User: The target is chemotaxis protein CheW from Bacillota.

Target sequence: MSSNQQSHPILNHQLMNASRDNQFVTFQVGEEFYGIEIMIVQEIIRYKKPTRVFNTPPVIKGVINFRGDIIPIIDMNIKFKLPPKEYDEYTVVIVVEVKGKTMGIIVDRISDILTFEKEEIKVVDNELAEDMKTNYLRGLVDTDDRVIMLLDPFKLLSFEELNQITEMTENEADTDKTEK

Starting minibinder sequence: QRRKGPPGDKTRYYIQFQKGEYKTIAFVRADPVGAYPSSEEPNPELVREAERLVERLVEETDENTTAEEAAELLKRLMEEAGFEVLFNFRIPN

Computed backbone of the complex, before any changes:
Amino acid sequence: MSSNQQSHPILNHQLMNASRDNQFVTFQVGEEFYGIEIMIVQEIIRYKKPTRVFNTPPVIKGVINFRGDIIPIIDMNIKFKLPPKEYDEYTVVIVVEVKGKTMGIIVDRISDILTFEKEEIKVVDNELAEDMKTNYLRGLVDTDDRVIMLLDPFKLLSFEELNQITEMTENEADTDKTEK
Amino acid sequence: QRRKGPPGDKTRYYIQFQKGEYKTIAFVRADPVGAYPSSEEPNPELVREAERLVERLVEETDENTTAEEAAELLKRLMEEAGFEVLFNFRIPN
Repeated sequence: MSSNQQSHPILNHQLMNASRDNQFVTFQVGEEFYGIEIMIVQEIIRYKKPTRVFNTPPVIKGVINFRGDIIPIIDMNIKFKLPPKEYDEYTVVIVVEVKGKTMGIIVDRISDILTFEKEEIKVVDNELAEDMKTNYLRGLVDTDDRVIMLLDPFKLLSFEELNQITEMTENEADTDKTEK
Repeated sequence: QRRKGPPGDKTRYYIQFQKGEYKTIAFVRADPVGAYPSSEEPNPELVREAERLVERLVEETDENTTAEEAAELLKRLMEEAGFEVLFNFRIPN
């Protein structure tokens, strides 16, 4: 038997968490909690009103200049078909990279950074989940406080929506529209 | 908040701090840096204190300061102010 019993569990917890696919940034959208793998998060920024682009789905609030690139900003309340929410000082944009495309998602507020082992993640059966929004989910984690819905960012946008993002990033944002 | 660091340094740090029941998540890379409240209870005094510490970080760093050096400095500033590190995760370049 190994004599590793003298290792302190808390210290070894950080070493066991060196895997890059088991840490999650969690956040709130509406009344629910979600998580995204921290490895795909490029930046977290405070919400600022993006530049509006015509002829985009309502879920796309506009674009911002992110490190020289024009990226779309997506409202997660609208994506999840929730009532519109006013943006406030807790509202953040999480910038993620999905299949080589960079986008920002507007969320209501950041929550905890958590570590979940793959065994803790309850996979949603897609055949049981037919037409539900669970198509966006990698799985669920049941914590002491709440259920956290882990998103698969590759599933957040359809192929058509991704192509629209490519077209938007090739064009300058239209700045001639009034907000009133 | 914005600082300028070495070109090509894409290392990112996520550091969660706690003081009392207030929690905040700091995101640190060469450019930018910020701290964002992550507890449900508002605490405007601690929000402002964390903001001041991030401002000090920006003032005490320059274009030669790596994300790692900035993260270590931020941890020191926050700990001197009575915050404790709950979580620290590094994503390399």

Advisor: All structures and mutation effects described here come from computational predictions, not measurements.

User: I need a binder at least as good as the starting design, our baseline. Does F27R clear that bar?

Advisor: No, it is predicted to fall far short. F27, on the binder's second strand, lies against the target's Q42 and E43. With arginine there, no reliable binding arrangement emerges. Arginine could in principle pair with E43, but the result suggests that the flat, nonpolar ring matters more than a complementary charge.

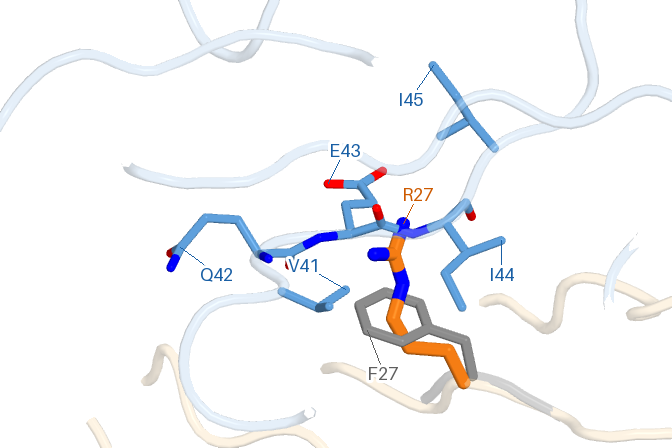
F27R overlaid on the baseline pose, with the old side chain gray, the new one orange, and target residues V41, Q42, E43, I44 and I45 blue. Here and below, any dashes link polar atoms that lie close in one sampled model; the text follows the consensus of the predictions, so the two can differ.

User: Does R29V retain, exceed or fall short of the baseline's binding?

Advisor: It falls short by a wide margin in the prediction. R29, also on the binder's second strand, hydrogen-bonds to the backbone of target Q42, although it sits near the target's positively charged R67. Valine removes that possible repulsion but cannot make the hydrogen bond, which may be why the variant has no dependable pose.

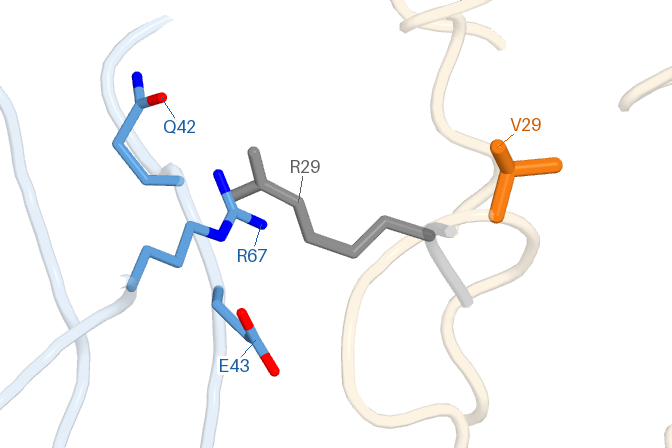
R29V beside target residues Q42, E43 and R67.

User: What's the likely effect of I25H?

Advisor: A large predicted loss in binding. I25 extends from the binder's second strand to rest against the target's I110, D112 and I113. With histidine, the binder's placement becomes uncertain. A polar ring is probably a poor substitute for a branched hydrocarbon next to those isoleucines.

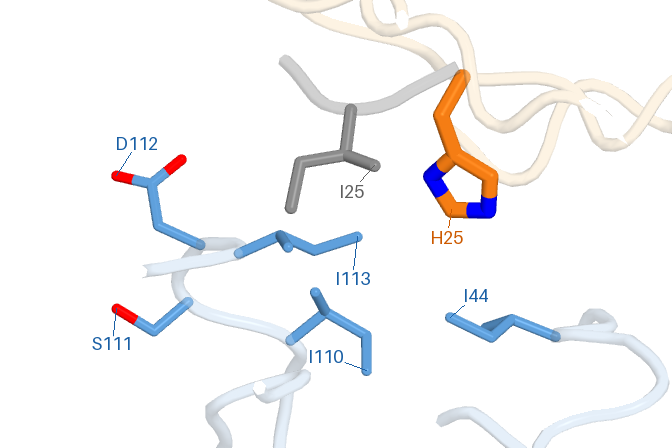
I25H with target residues I44, I110, S111, D112 and I113.

User: I'm tempted to drop R12V from the panel. Would that mean missing a better binder?

Advisor: No, drop it; predicted binding declines sharply. R12, on the binder's first strand, hydrogen-bonds to the target backbone at M39 and V41 and leans on Q42. Valine has neither the reach nor the side-chain donors for this, a plausible reason why the variant finds no convincing fit.

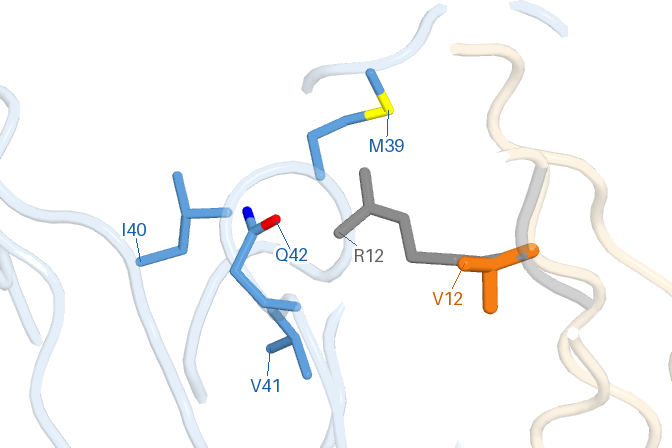
R12V overlaid on the baseline pose, near target residues M39, I40, V41 and Q42.

User: Should I expect R29I to boost binding?

Advisor: No, expect a decline, though a smaller one than with valine. Isoleucine also cannot supply the hydrogen bond to the backbone of target Q42. Its extra bulk might compensate a little, but the modelled complex is too uncertain to show how.

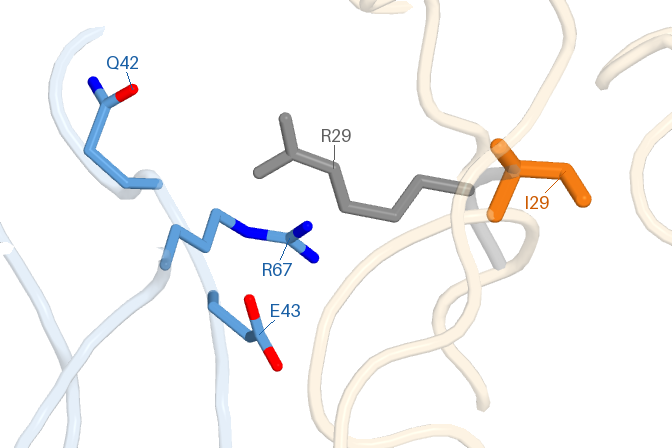
R29I overlaid on the baseline pose, near target residues Q42, E43 and R67.

User: Is S38A at least as good as the baseline?

Advisor: No, it is predicted to be far worse. S38 sits in a binder loop against target S111, and the alanine variant cannot be placed with confidence. That contact alone does not explain so large a loss. The missing hydroxyl may help shape the loop or suit the polar edge of the target strand.

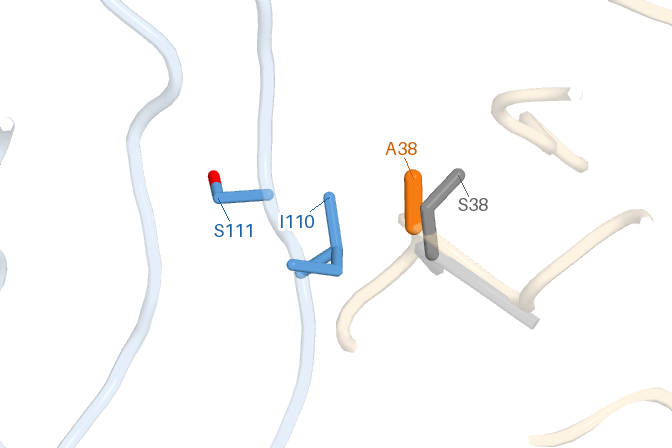
S38A beside target residues I110 and S111.

User: Determine whether R29Q retains, exceeds or falls short of the baseline's binding.

Advisor: It is computed to fall short, though less severely than R29V. Glutamine can donate a hydrogen bond, as arginine does to the backbone of target Q42, but it is shorter and yields no trustworthy pose. Since valine, isoleucine and glutamine all lose ground, arginine's length or charged tip seems worth the proximity to target R67.

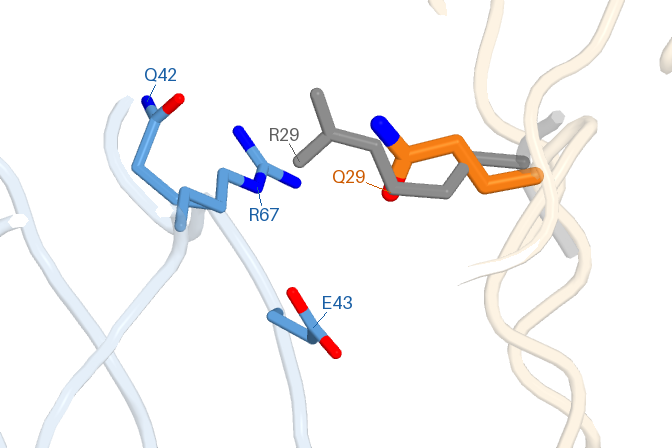
R29Q with target residues Q42, E43 and R67.

User: What is R12S likely to do?

Advisor: It is expected to weaken binding greatly, and the docking becomes unclear. Serine can hydrogen-bond, but is probably too short to reach the target backbone at M39 and V41 or to cover Q42. Together with R12V, this suggests that a small side chain is insufficient here, polar or not.

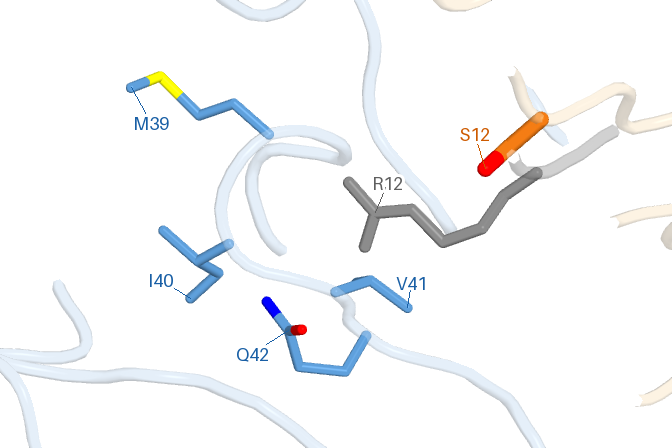
R12S near target residues M39, I40, V41 and Q42.

User: Would I miss a better binder by leaving out K23Y?

Advisor: No, leave it out; modelled binding drops steeply. K23, on the binder's second strand, forms a salt bridge with target D112. Tyrosine puts a bulky neutral ring in place of a flexible positive side chain, and no clear binding mode remains. Losing the charge pair is the likely cause.

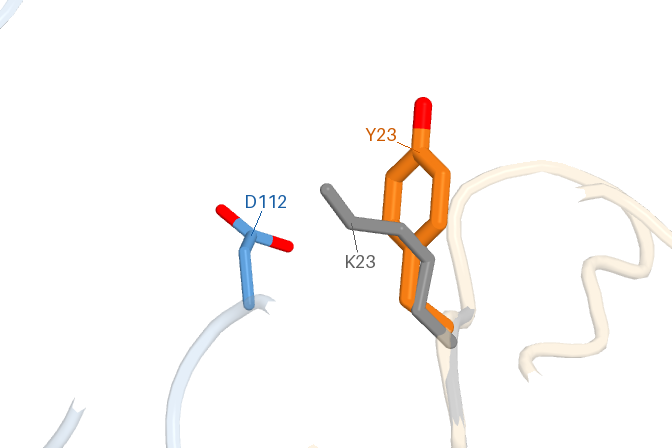
K23Y overlaid on the baseline pose, beside target residue D112.

User: Should I expect stronger binding from Y14L?

Advisor: Yes, a boost is predicted. Y14, on the binder's first strand, contacts the target's I38, V41, I44 and I113 and hydrogen-bonds to the V41 backbone. Leucine gives up that bond and sits against target V25, I38 and I113. A smaller, wholly nonpolar side chain may settle better into this hydrophobic patch.

Nearby, binder R12 gains a hydrogen bond to target Q42, binder Y13 meets target L15, and binder F27 meets target V41, while binder F87 loses its packing against target I113. Y14L is carried forward as the new baseline.

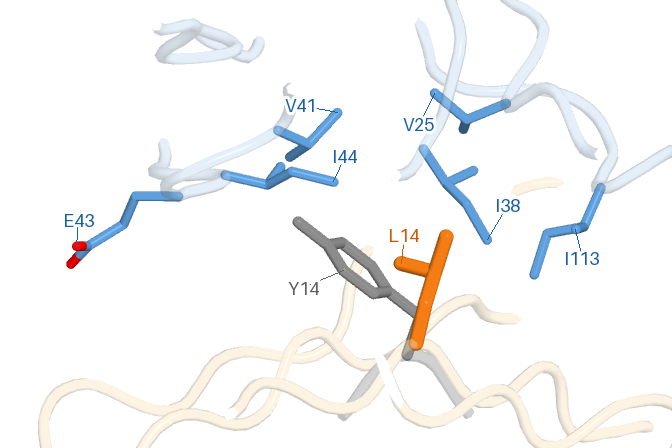
Y14L among target residues V25, I38, V41, E43, I44 and I113.

User: I need to at least match this new baseline. Does adding Y13L manage that?

Advisor: No, its predicted binding falls short. Y13, on the binder's first strand, rests on target L15, whereas leucine makes no consistent target contact. The hydrogen bond from binder R12 to target Q42 and the contact of binder L14 with target V25 also disappear. Binder R2 is no longer close to the like-charged target R67, but that apparently does not make up for losing the ring's reach.

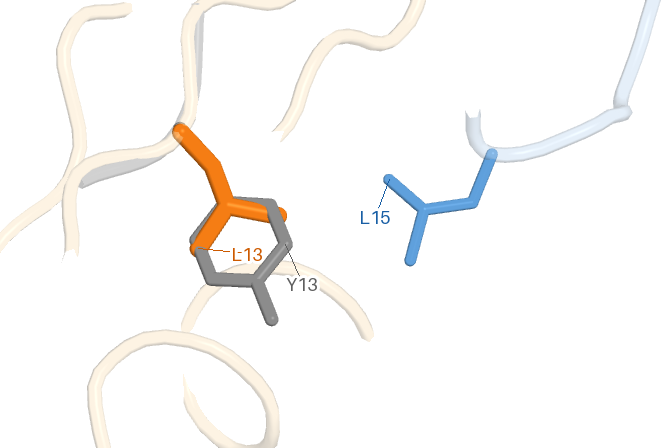
Y13L beside target residue L15.

User: Does Y36R hold, beat or trail the baseline's binding?

Advisor: It is predicted to trail far behind. Y36, on the binder's third strand, hydrogen-bonds to the backbone of target I44 and lies across I44, I45, R46 and V92. The arginine variant has no well-defined position on the target. It probably covers this largely hydrophobic surface poorly, and it would bring a positive charge near target R46.

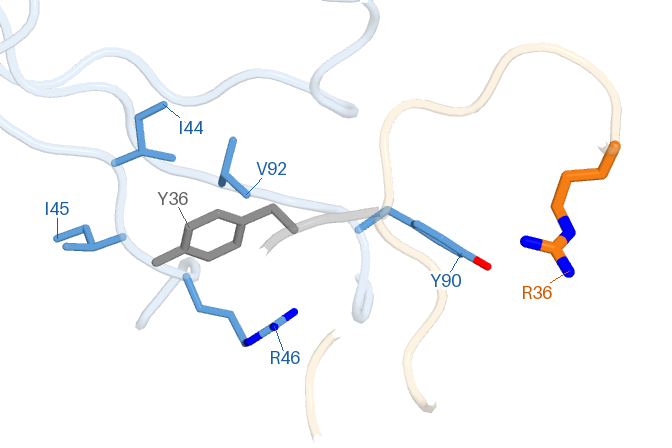
Y36R overlaid on the baseline pose, with target residues I44, I45, R46, Y90 and V92.

User: What's the likely effect of L14K?

Advisor: A large loss in computed binding. Binder L14 nestles against the target's V25, I38 and I113, and with lysine the complex is no longer reliably modelled. Tyrosine is tolerated here and leucine preferred, so the likely problem is burying a charge among nonpolar side chains.

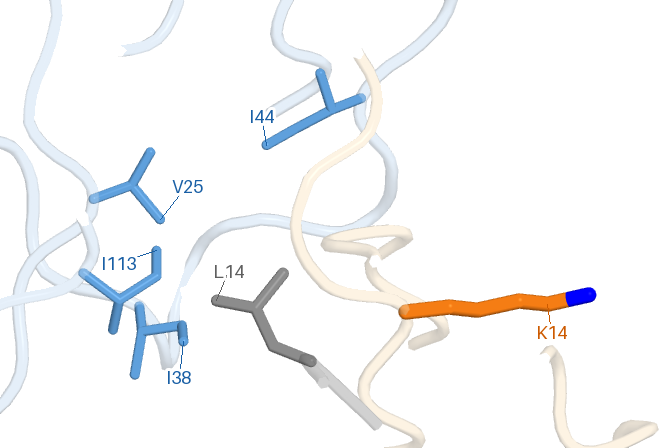
L14K among target residues V25, I38, I44 and I113.

User: I'm tempted to drop F87A. Would I be missing a better binder?

Advisor: Yes, keep it; it is predicted to bind better. In the baseline, F87 on the binder's fourth strand only grazes target I113, whereas alanine sits against it. Removing the ring may let the surfaces approach more closely.

Binder Q16 also gains a hydrogen bond to the backbone of target I113, binder P42 meets target Y90, and binder R2 is no longer near target R67. The hydrogen bond from binder R12 to target Q42 is lost, as is the contact of binder F27 with target V41. The baseline becomes Y14L+F87A.

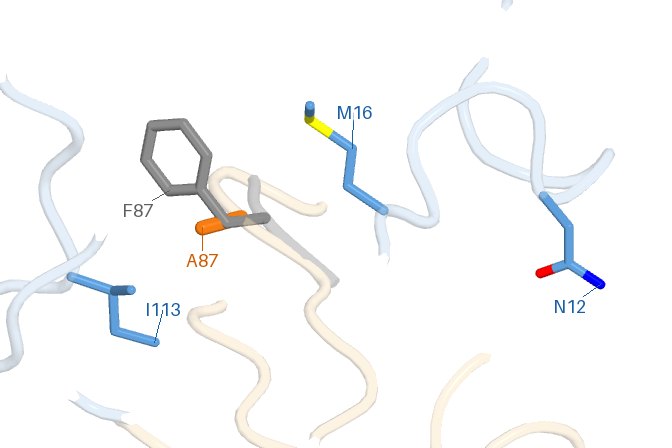
F87A with target residues N12, M16 and I113.

User: Should I expect F89V to boost binding?

Advisor: No, expect no real change. F89, on the binder's fourth strand, touches the target's M16, Q23, I38 and I113. Valine keeps only Q23 and I38, and the binder shifts. Binder R12 trades its hydrogen bond to the target's M39 backbone for one to Q42, while binder Y13 and L14 lose contact with target L15 and V25, respectively. The contacts do not readily explain why this costs so little. The baseline keeps F89.

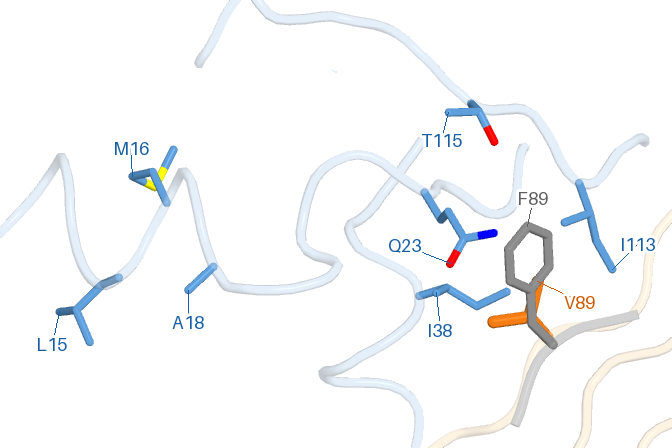
F89V near target residues L15, M16, A18, Q23, I38, I113 and T115.

User: Does P32T clear the bar set by the baseline?

Advisor: Yes, and it is predicted to surpass it. P32, on the binder's third strand, lies against target E43. Threonine keeps that contact and adds a hydrogen bond to target R67, which proline's side chain cannot offer. This plausibly outweighs the accompanying losses: binder R12 no longer bonds to the backbone of target M39, and binder L14 loses contact with target V25 and I113. P32T joins the baseline.

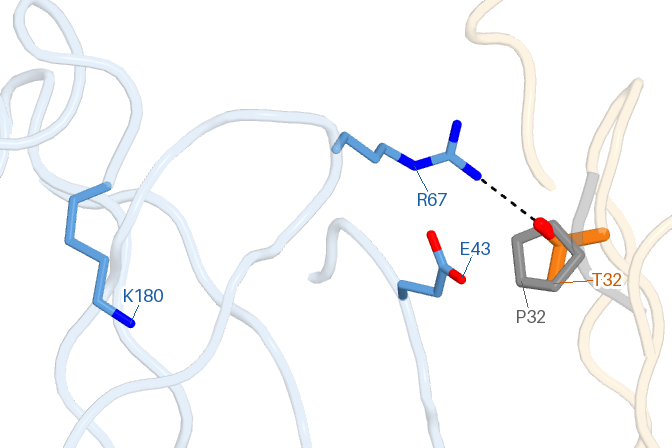
P32T with target residues E43, R67 and K180.

User: Which design is best overall?

Advisor: Y14L+P32T+F87A, which has a confidently modelled interface and is predicted to bind far better than the start.

Its sequence is: QRRKGPPGDKTRYLIQFQKGEYKTIAFVRADTVGAYPSSEEPNPELVREAERLVERLVEETDENTTAEEAAELLKRLMEEAGFEVLANFRIPN

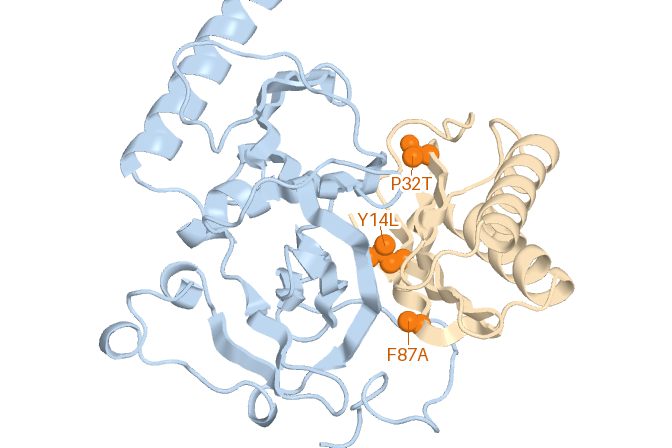
The whole final complex, with the target pale blue, the binder pale orange and the side chains changed by Y14L+P32T+F87A as orange spheres.

User: What does this target want from a binder?

Advisor: The predictions favor well-fitted nonpolar packing surrounded by polar contacts. On the binder, that means leucine at 14 facing target I38, isoleucine at 25 against target I110 and I113, and a small alanine at 87 beside target I113. Aromatic rings are favored at binder positions 13, 27 and 36, covering the target's L15, its Q42 to I44 stretch, and its I44, I45 and V92 patch, respectively. Binder position 89 accepts either phenylalanine or valine.

Among the binder's polar residues, the predictions favor R12 reaching the target's V41 backbone, K23 pairing with target D112, T32 bonding to target R67, and S38, which hydrogen-bonds to the target's S111 backbone in the final model. Binder R29 is preferred over every replacement tried, even though it ends up against the like-charged target R67.

They argue against putting charged or polar side chains such as lysine, arginine or histidine into the main packing sites, shortening the binder's arginines at 12 and 29, and giving up its charge at 23 or its hydroxyl at 38.